# Sequence edits to a minibinder for PTS sugar transporter subunit IIA

The target is PTS sugar transporter subunit IIA from Spirochaetota.

Target sequence: MTSFKHILDPVCAAVGVAADTKEAALAQAVEILAKNGKVPDSAGLLREVLSRESLAPTAIGEGVALPHALSASVPETMFAVLRLARAVDFGADDGGPVDIIFLIAGPRNETSAHLKLLSKLARLLHDEKFRAALRSAADGRSLAELLYEKD

Starting binder sequence: QLSLKDLLKELVKEFMEVFLEERKEYKDDKNADPEEFAVELFFLYYPEAALNKDLASEVRKMIKDILKNQ

A model of the two together, with the target as the first chain:
Amino acid sequence: MTSFKHILDPVCAAVGVAADTKEAALAQAVEILAKNGKVPDSAGLLREVLSRESLAPTAIGEGVALPHALSASVPETMFAVLRLARAVDFGADDGGPVDIIFLIAGPRNETSAHLKLLSKLARLLHDEKFRAALRSAADGRSLAELLYEKD
Amino acid sequence: QLSLKDLLKELVKEFMEVFLEERKEYKDDKNADPEEFAVELFFLYYPEAALNKDLASEVRKMIKDILKNQ
């Protein structure tokens, strides 16, 4: 069972994140994830996230993207949640820009945990009420608490 | 070619085991068509399979068949 309380460090949740491009938003996401102290090679992780994103957009519509990578740069499956100050083009099929990003990273030997987390987040993010709640959160702590409530 | 399709079938089966396990935990989920959600999620996780039309079509068929047998 995926537990957000165990996977999401509250320092890895942020609102009002400034970024003007997809690449800048992904760099900010990696920096925010690295605040947990468990990403010693953040440049390596960013390269792997950008490499995955270059194959096809991770935007799932309705202003949400799920950038992700399996990486030797992280010791366990983890994620960051960000709300951008301004929505950014991610190449979404629905043509809409992205303002909500969930960056997911996990080691290559945790593919099942990685997929379970991705699946759980994607399912929650297709719920309009949940997306509205994420957009209404006052700060990163409030974002994290919204995820913890889904445990 | 046949070997590649065999590998794809195994990937789809493993993916669908996880997907169906998670779906049972969220039986009140009122999101869109579960077939389209599963397909979307598969290509999110394995984008290389979407780059070849024949592989992408086979993935959609396999997912559809697995869901029909649920």

All structures and changes in binding described here are computed predictions, and none has been checked by experiment.

## Pro47Asp

Pro47Asp, in binder helix 3, is predicted to bind far worse than the starting sequence. The proline rests against target Arg52 and Leu55, whereas the aspartate design cannot be placed reliably on the target. A possible charge pair with Arg52 apparently does not compensate for losing a rigid, nonpolar ring.

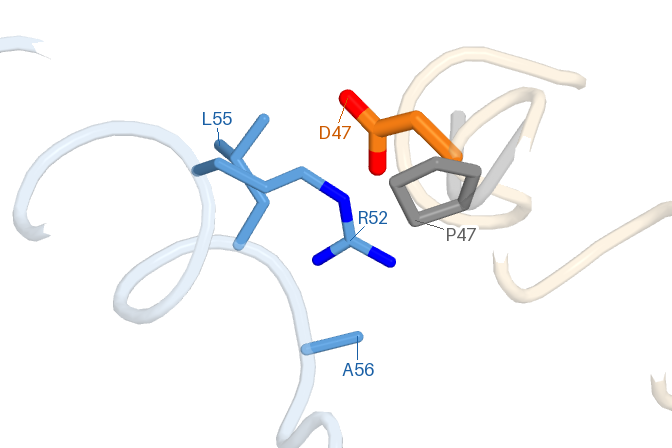
Pro47Asp, with the old side chain in gray, the new one in orange, and target Arg52, Leu55 and Ala56 in blue. These views use one predicted model apiece and draw its polar contacts as dashes; the text goes by what most predictions agree on, which may be fewer bonds.

## Ala32Ile

The Ala32Ile design is predicted to bind better and becomes the parent sequence, the basis for further edits. Neither residue at this binder loop position contacts the target consistently, so the contacts do not explain the gain.

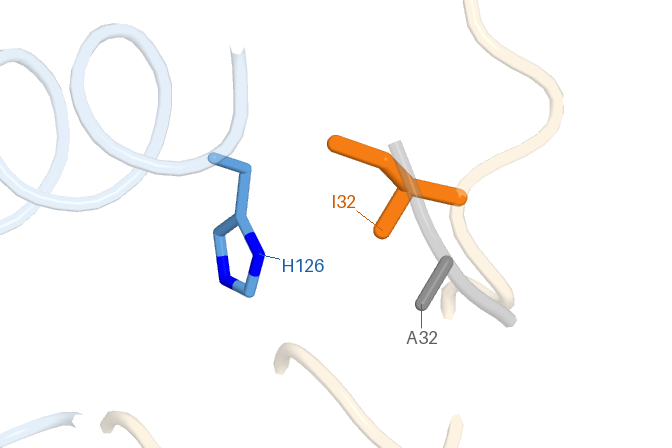
Ala32Ile with target His126.

## Phe37Ile and Tyr45Lys

Together, Phe37Ile and Tyr45Lys in binder helix 2 make predicted binding far worse. In the parent sequence, Phe37 lies against target Ala122, Arg123 and His126, while Tyr45 meets target His114, Leu115 and Leu118 and hydrogen-bonds to the Thr111 backbone. The edited design has no dependable binding geometry. Losing aromatic surface or placing a charge beside leucines could be responsible, but the edits are not separated.

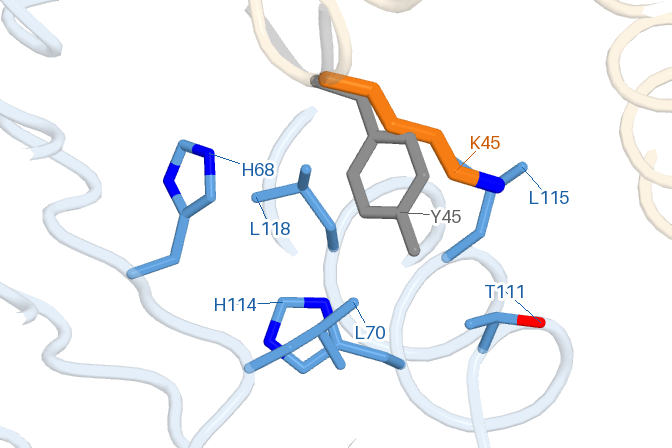
Tyr45Lys overlaid on the parent pose, with target residues including Thr111, His114, Leu115 and Leu118.

## Leu41Phe

With Leu41Phe in helix 2, the binder is predicted to bind far worse. Leucine contacts target Leu118 and Ser119, and phenylalanine keeps both while also reaching Leu115. These contacts do not account for the loss, although the larger ring may fit poorly against the target helix.

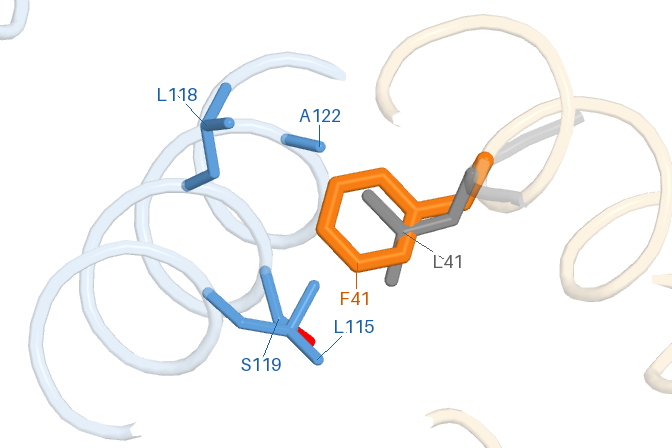
Leu41Phe with target Leu115, Leu118, Ser119 and Ala122.

## Tyr26Trp

Tyr26Trp, in binder helix 1, leaves predicted binding about the same. Either aromatic side chain lies against target Arg123, so the larger ring seems to add nothing useful. Tyrosine stays.

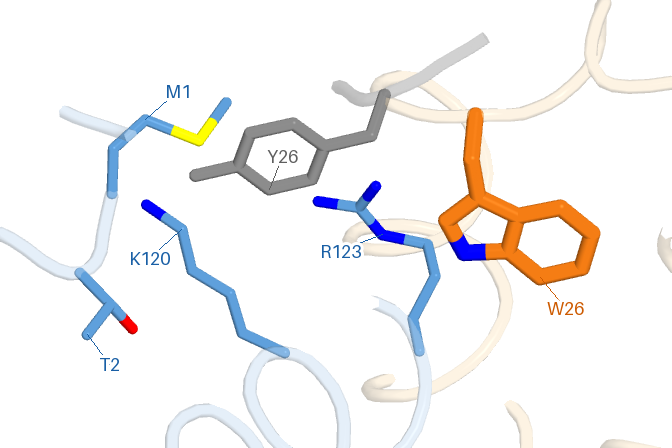
Tyr26Trp with target Met1, Thr2, Lys120 and Arg123.

## Tyr45Met

Tyr45Met is predicted to bind better and is carried forward. Methionine retains the contact with target His114 but gives up those with Leu115 and Leu118, along with the hydrogen bond to the Thr111 backbone. Binder Leu44 also loses contact with target Leu66. These losses offer no direct reason for a gain, though a flexible, nonpolar side chain may be easier to accommodate here than a rigid ring.

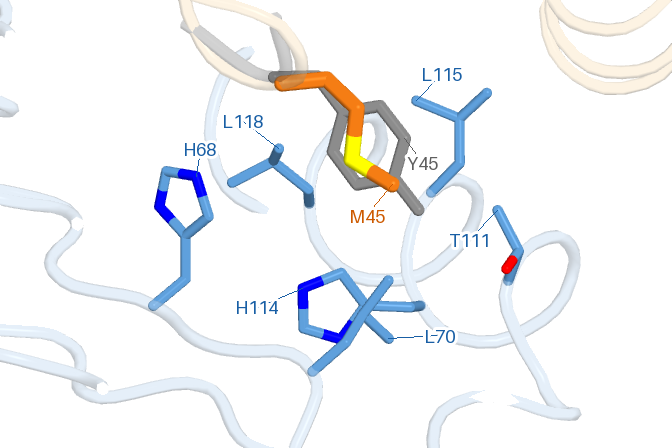
Tyr45Met with target His68, Leu70, Thr111, His114, Leu115 and Leu118.

## Asn31Ser and Glu40Phe

The design combining Asn31Ser in the binder loop with Glu40Phe in helix 2 is predicted to bind better, and both edits enter the parent sequence. Asn31 has no persistent partner, and Ser31 only grazes target His126. Position 40 exchanges a hydrogen bond to His126 for nonpolar contact with Ile60 in a target loop.

Elsewhere, binder Glu22 gains a salt bridge to target Arg123, while binder Phe37 and Leu41 lose contact with target His126 and Leu118, respectively. Covering Ile60 is a plausible source of the gain, but neither edit is tested alone.

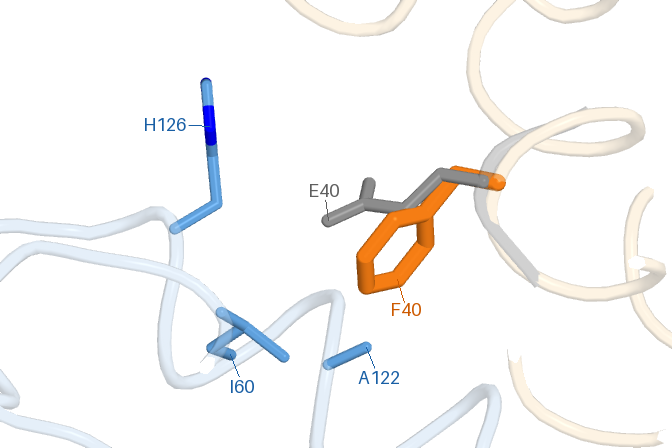
Glu40Phe with target Ile60, Ala122 and His126.

## Arg23Asn and Leu51Asn

Predicted binding is essentially unchanged by Arg23Asn in binder helix 1 with Leu51Asn in helix 3, and neither is kept. Unlike Arg23, which has no regular partner, Asn23 hydrogen-bonds to target Ser119 and Arg123. Asn51 replaces a glancing contact with target Leu55 with a hydrogen bond to its backbone.

The salt bridge to target Arg123 passes from binder Glu22 to Asp29, and binder Ser31 and Ile32 engage target His126. The new polar contacts may only repay the cost of removing water from those groups.

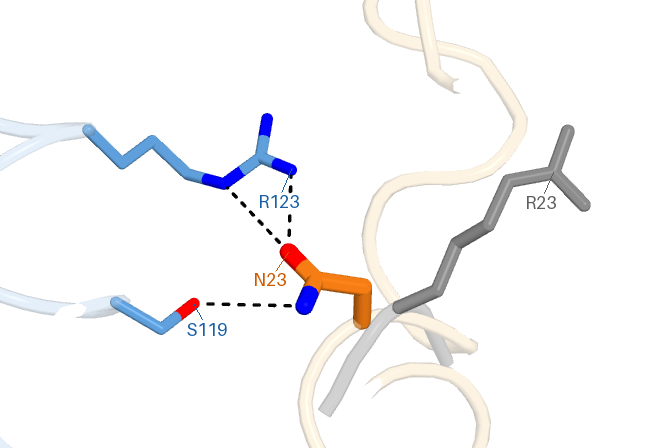
Arg23Asn with target Ser119 and Arg123.

## Ile32Asp and Pro47Gln

A binder carrying Ile32Asp and Pro47Gln is predicted to bind far worse. In the current parent sequence, Ile32 leans against target Arg123, and Pro47 against target Arg52 and Leu55. No trustworthy complex emerges once both are polar. This resembles the Pro47Asp result and is consistent with a need for proline, although Ile32Asp may contribute.

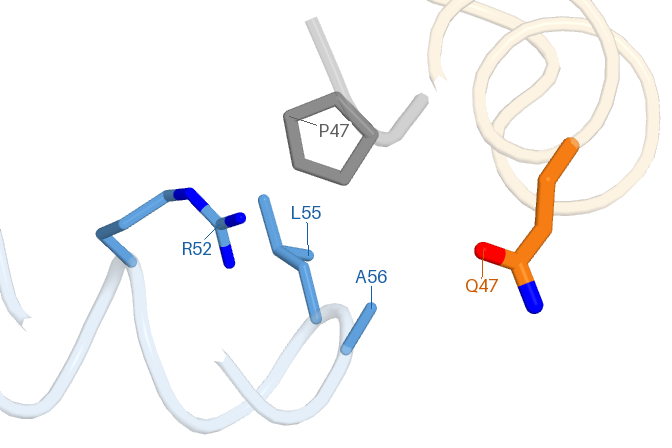
Pro47Gln overlaid on the parent pose, with target Arg52, Leu55 and Ala56.

## Phe37Gln

Phe37Gln makes predicted binding far worse. The binder's phenyl ring covers Ser119, Ala122 and Arg123 on the target helix, which glutamine merely brushes. This patch appears to need a broad, nonpolar surface that an amide side chain cannot supply.

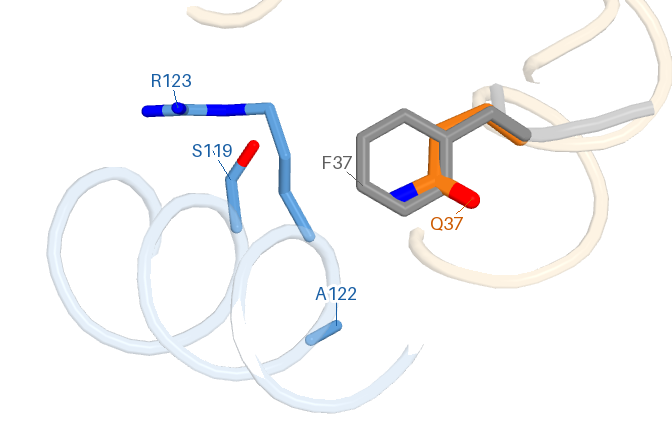
Phe37Gln with target Ser119, Ala122 and Arg123.

## Glu58Gln and Lys61Asp

With Glu58Gln and Lys61Asp in binder helix 4, the design is predicted to bind about as well as the parent sequence, which is retained. Neither position engages the target before or after editing.

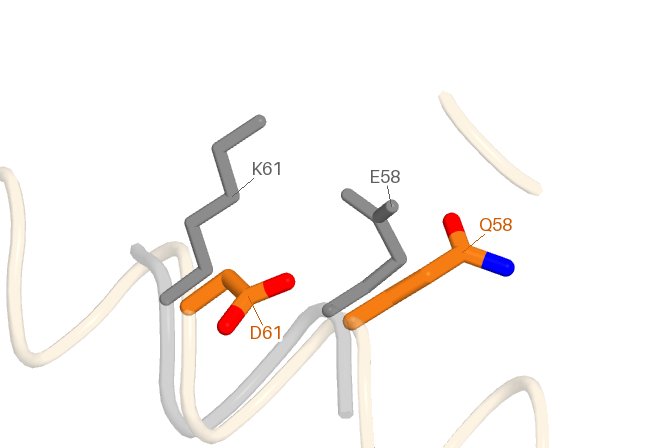
Glu58Gln and Lys61Asp, with no target residue near enough to draw.

## Lys61Asp

Lys61Asp alone has no appreciable effect on predicted binding and is not adopted. The charge reversal lies outside the interface, and a new contact between binder Glu25 and target Met1 brings no evident benefit.

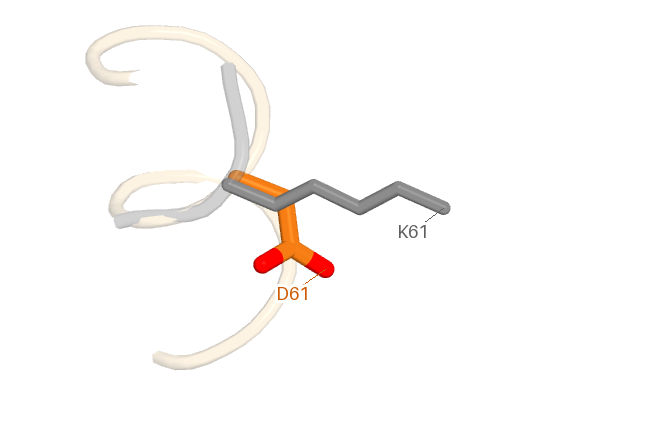
Lys61Asp, with no target residue within drawing range.

## Arg23Asn

On its own, Arg23Asn is predicted to bind much like the parent sequence, so arginine remains. Asn23 again hydrogen-bonds to target Ser119 and Arg123, and binder Asp29 replaces Glu22 in the salt bridge to Arg123. Target His126 again gains a backbone hydrogen bond with binder Ser31 and a contact with Ile32. The rearrangement therefore does not require Leu51Asn, and it seems to exchange one polar network for another of similar value.

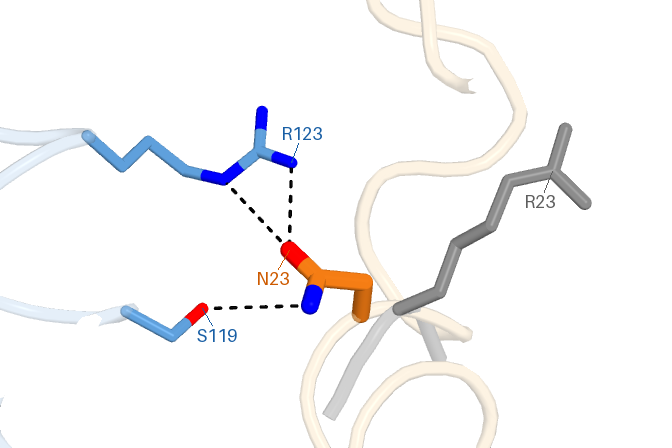
The single edit Arg23Asn with target Ser119 and Arg123.

## Glu58Gln

Predicted binding stays level with Glu58Gln alone, and the edit is dropped. Neither side chain has a lasting contact with the target, which probably explains why removing the charge matters little.

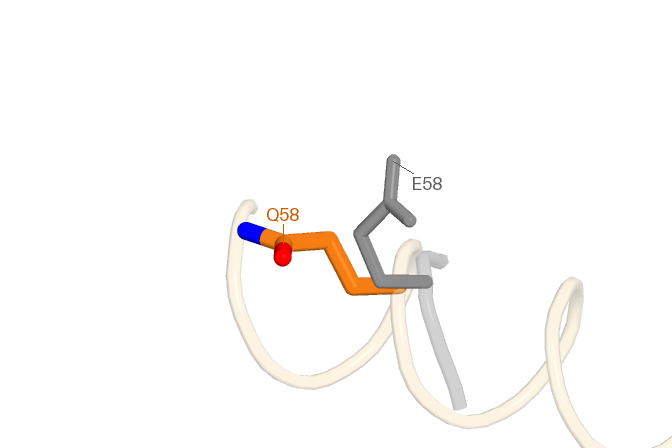
Glu58Gln, with no target residue close enough to show.

## Lys13Glu

Lys13Glu is also predicted to be neutral for binding and is not retained. Although binder helix 1 contributes to the interface, neither lysine nor glutamate at this position maintains a contact with the target.

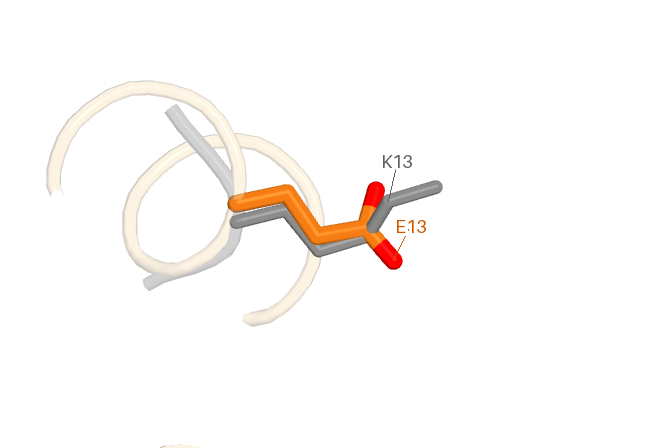
Lys13Glu, with no target residue near enough to appear.

## Val18Ile and Met45Tyr

The design with Val18Ile in binder helix 1 and the reversion Met45Tyr is predicted to bind worse, and the parent sequence stands. Both residues at position 18 contact target Ser112, Leu115 and Lys116. Met45 now meets target His114 and Leu118, and tyrosine adds Leu115. However, binder Glu22 loses its salt bridge to target Arg123, and binder Phe37 loses contact with target Ser119. The result agrees with the earlier preference for methionine, but an effect of Val18Ile cannot be excluded.

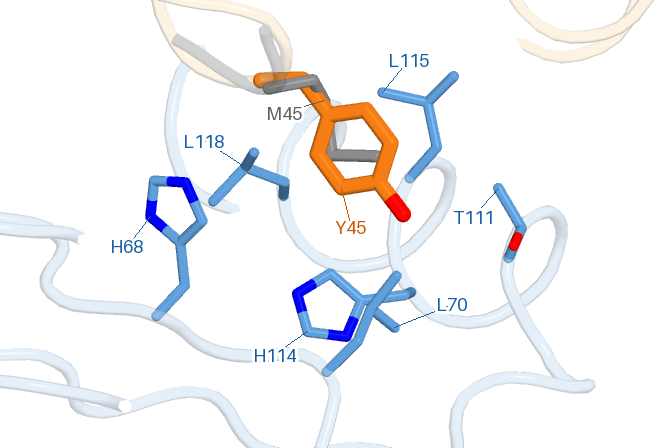
Met45Tyr with target His68, Leu70, Thr111, His114, Leu115 and Leu118.

## Asn31Ser, Ala32Ile, Glu40Phe and Tyr45Met combined

The best design carries these four edits. It is predicted to bind far better than the starting sequence, and its interface is modelled with confidence.

Final binder sequence: QLSLKDLLKELVKEFMEVFLEERKEYKDDKSIDPEEFAVFLFFLMYPEAALNKDLASEVRKMIKDILKNQ

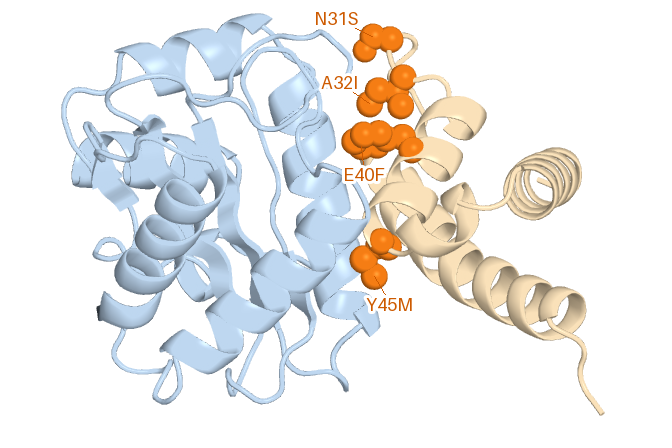
The final complex, with the target in pale blue, the binder in pale orange and the side chains that differ from the start as orange spheres.

The predictions favor a largely nonpolar face on binder helix 2: phenylalanine at 37 against target Ser119, Ala122 and Arg123, leucine at 41 beside Ser119, and methionine at 45 against His114 and Leu118. Binder Phe40, favored together with Ser31, extends this face to target Ile60. On either side, the binder does best with isoleucine at loop position 32 and proline at 47, the latter against target Arg52 and Leu55.

Binder Leu44 makes backbone hydrogen bonds with target Arg52 and His68, binder Phe15 and Val18 cover target Leu115, and binder Glu22 pairs with target Arg123, although none is tested individually. Either tyrosine or tryptophan serves at binder position 26.

The predictions argue against aspartate at binder position 47, glutamine at 37, phenylalanine at 41 and a return to tyrosine at 45. Extra hydrogen bonds from positions 23 and 51, and charge changes at 13, 58 and 61, bring no expected gain. Overall, they favor nonpolar side chains sized to fit the target surface over simply adding contacts.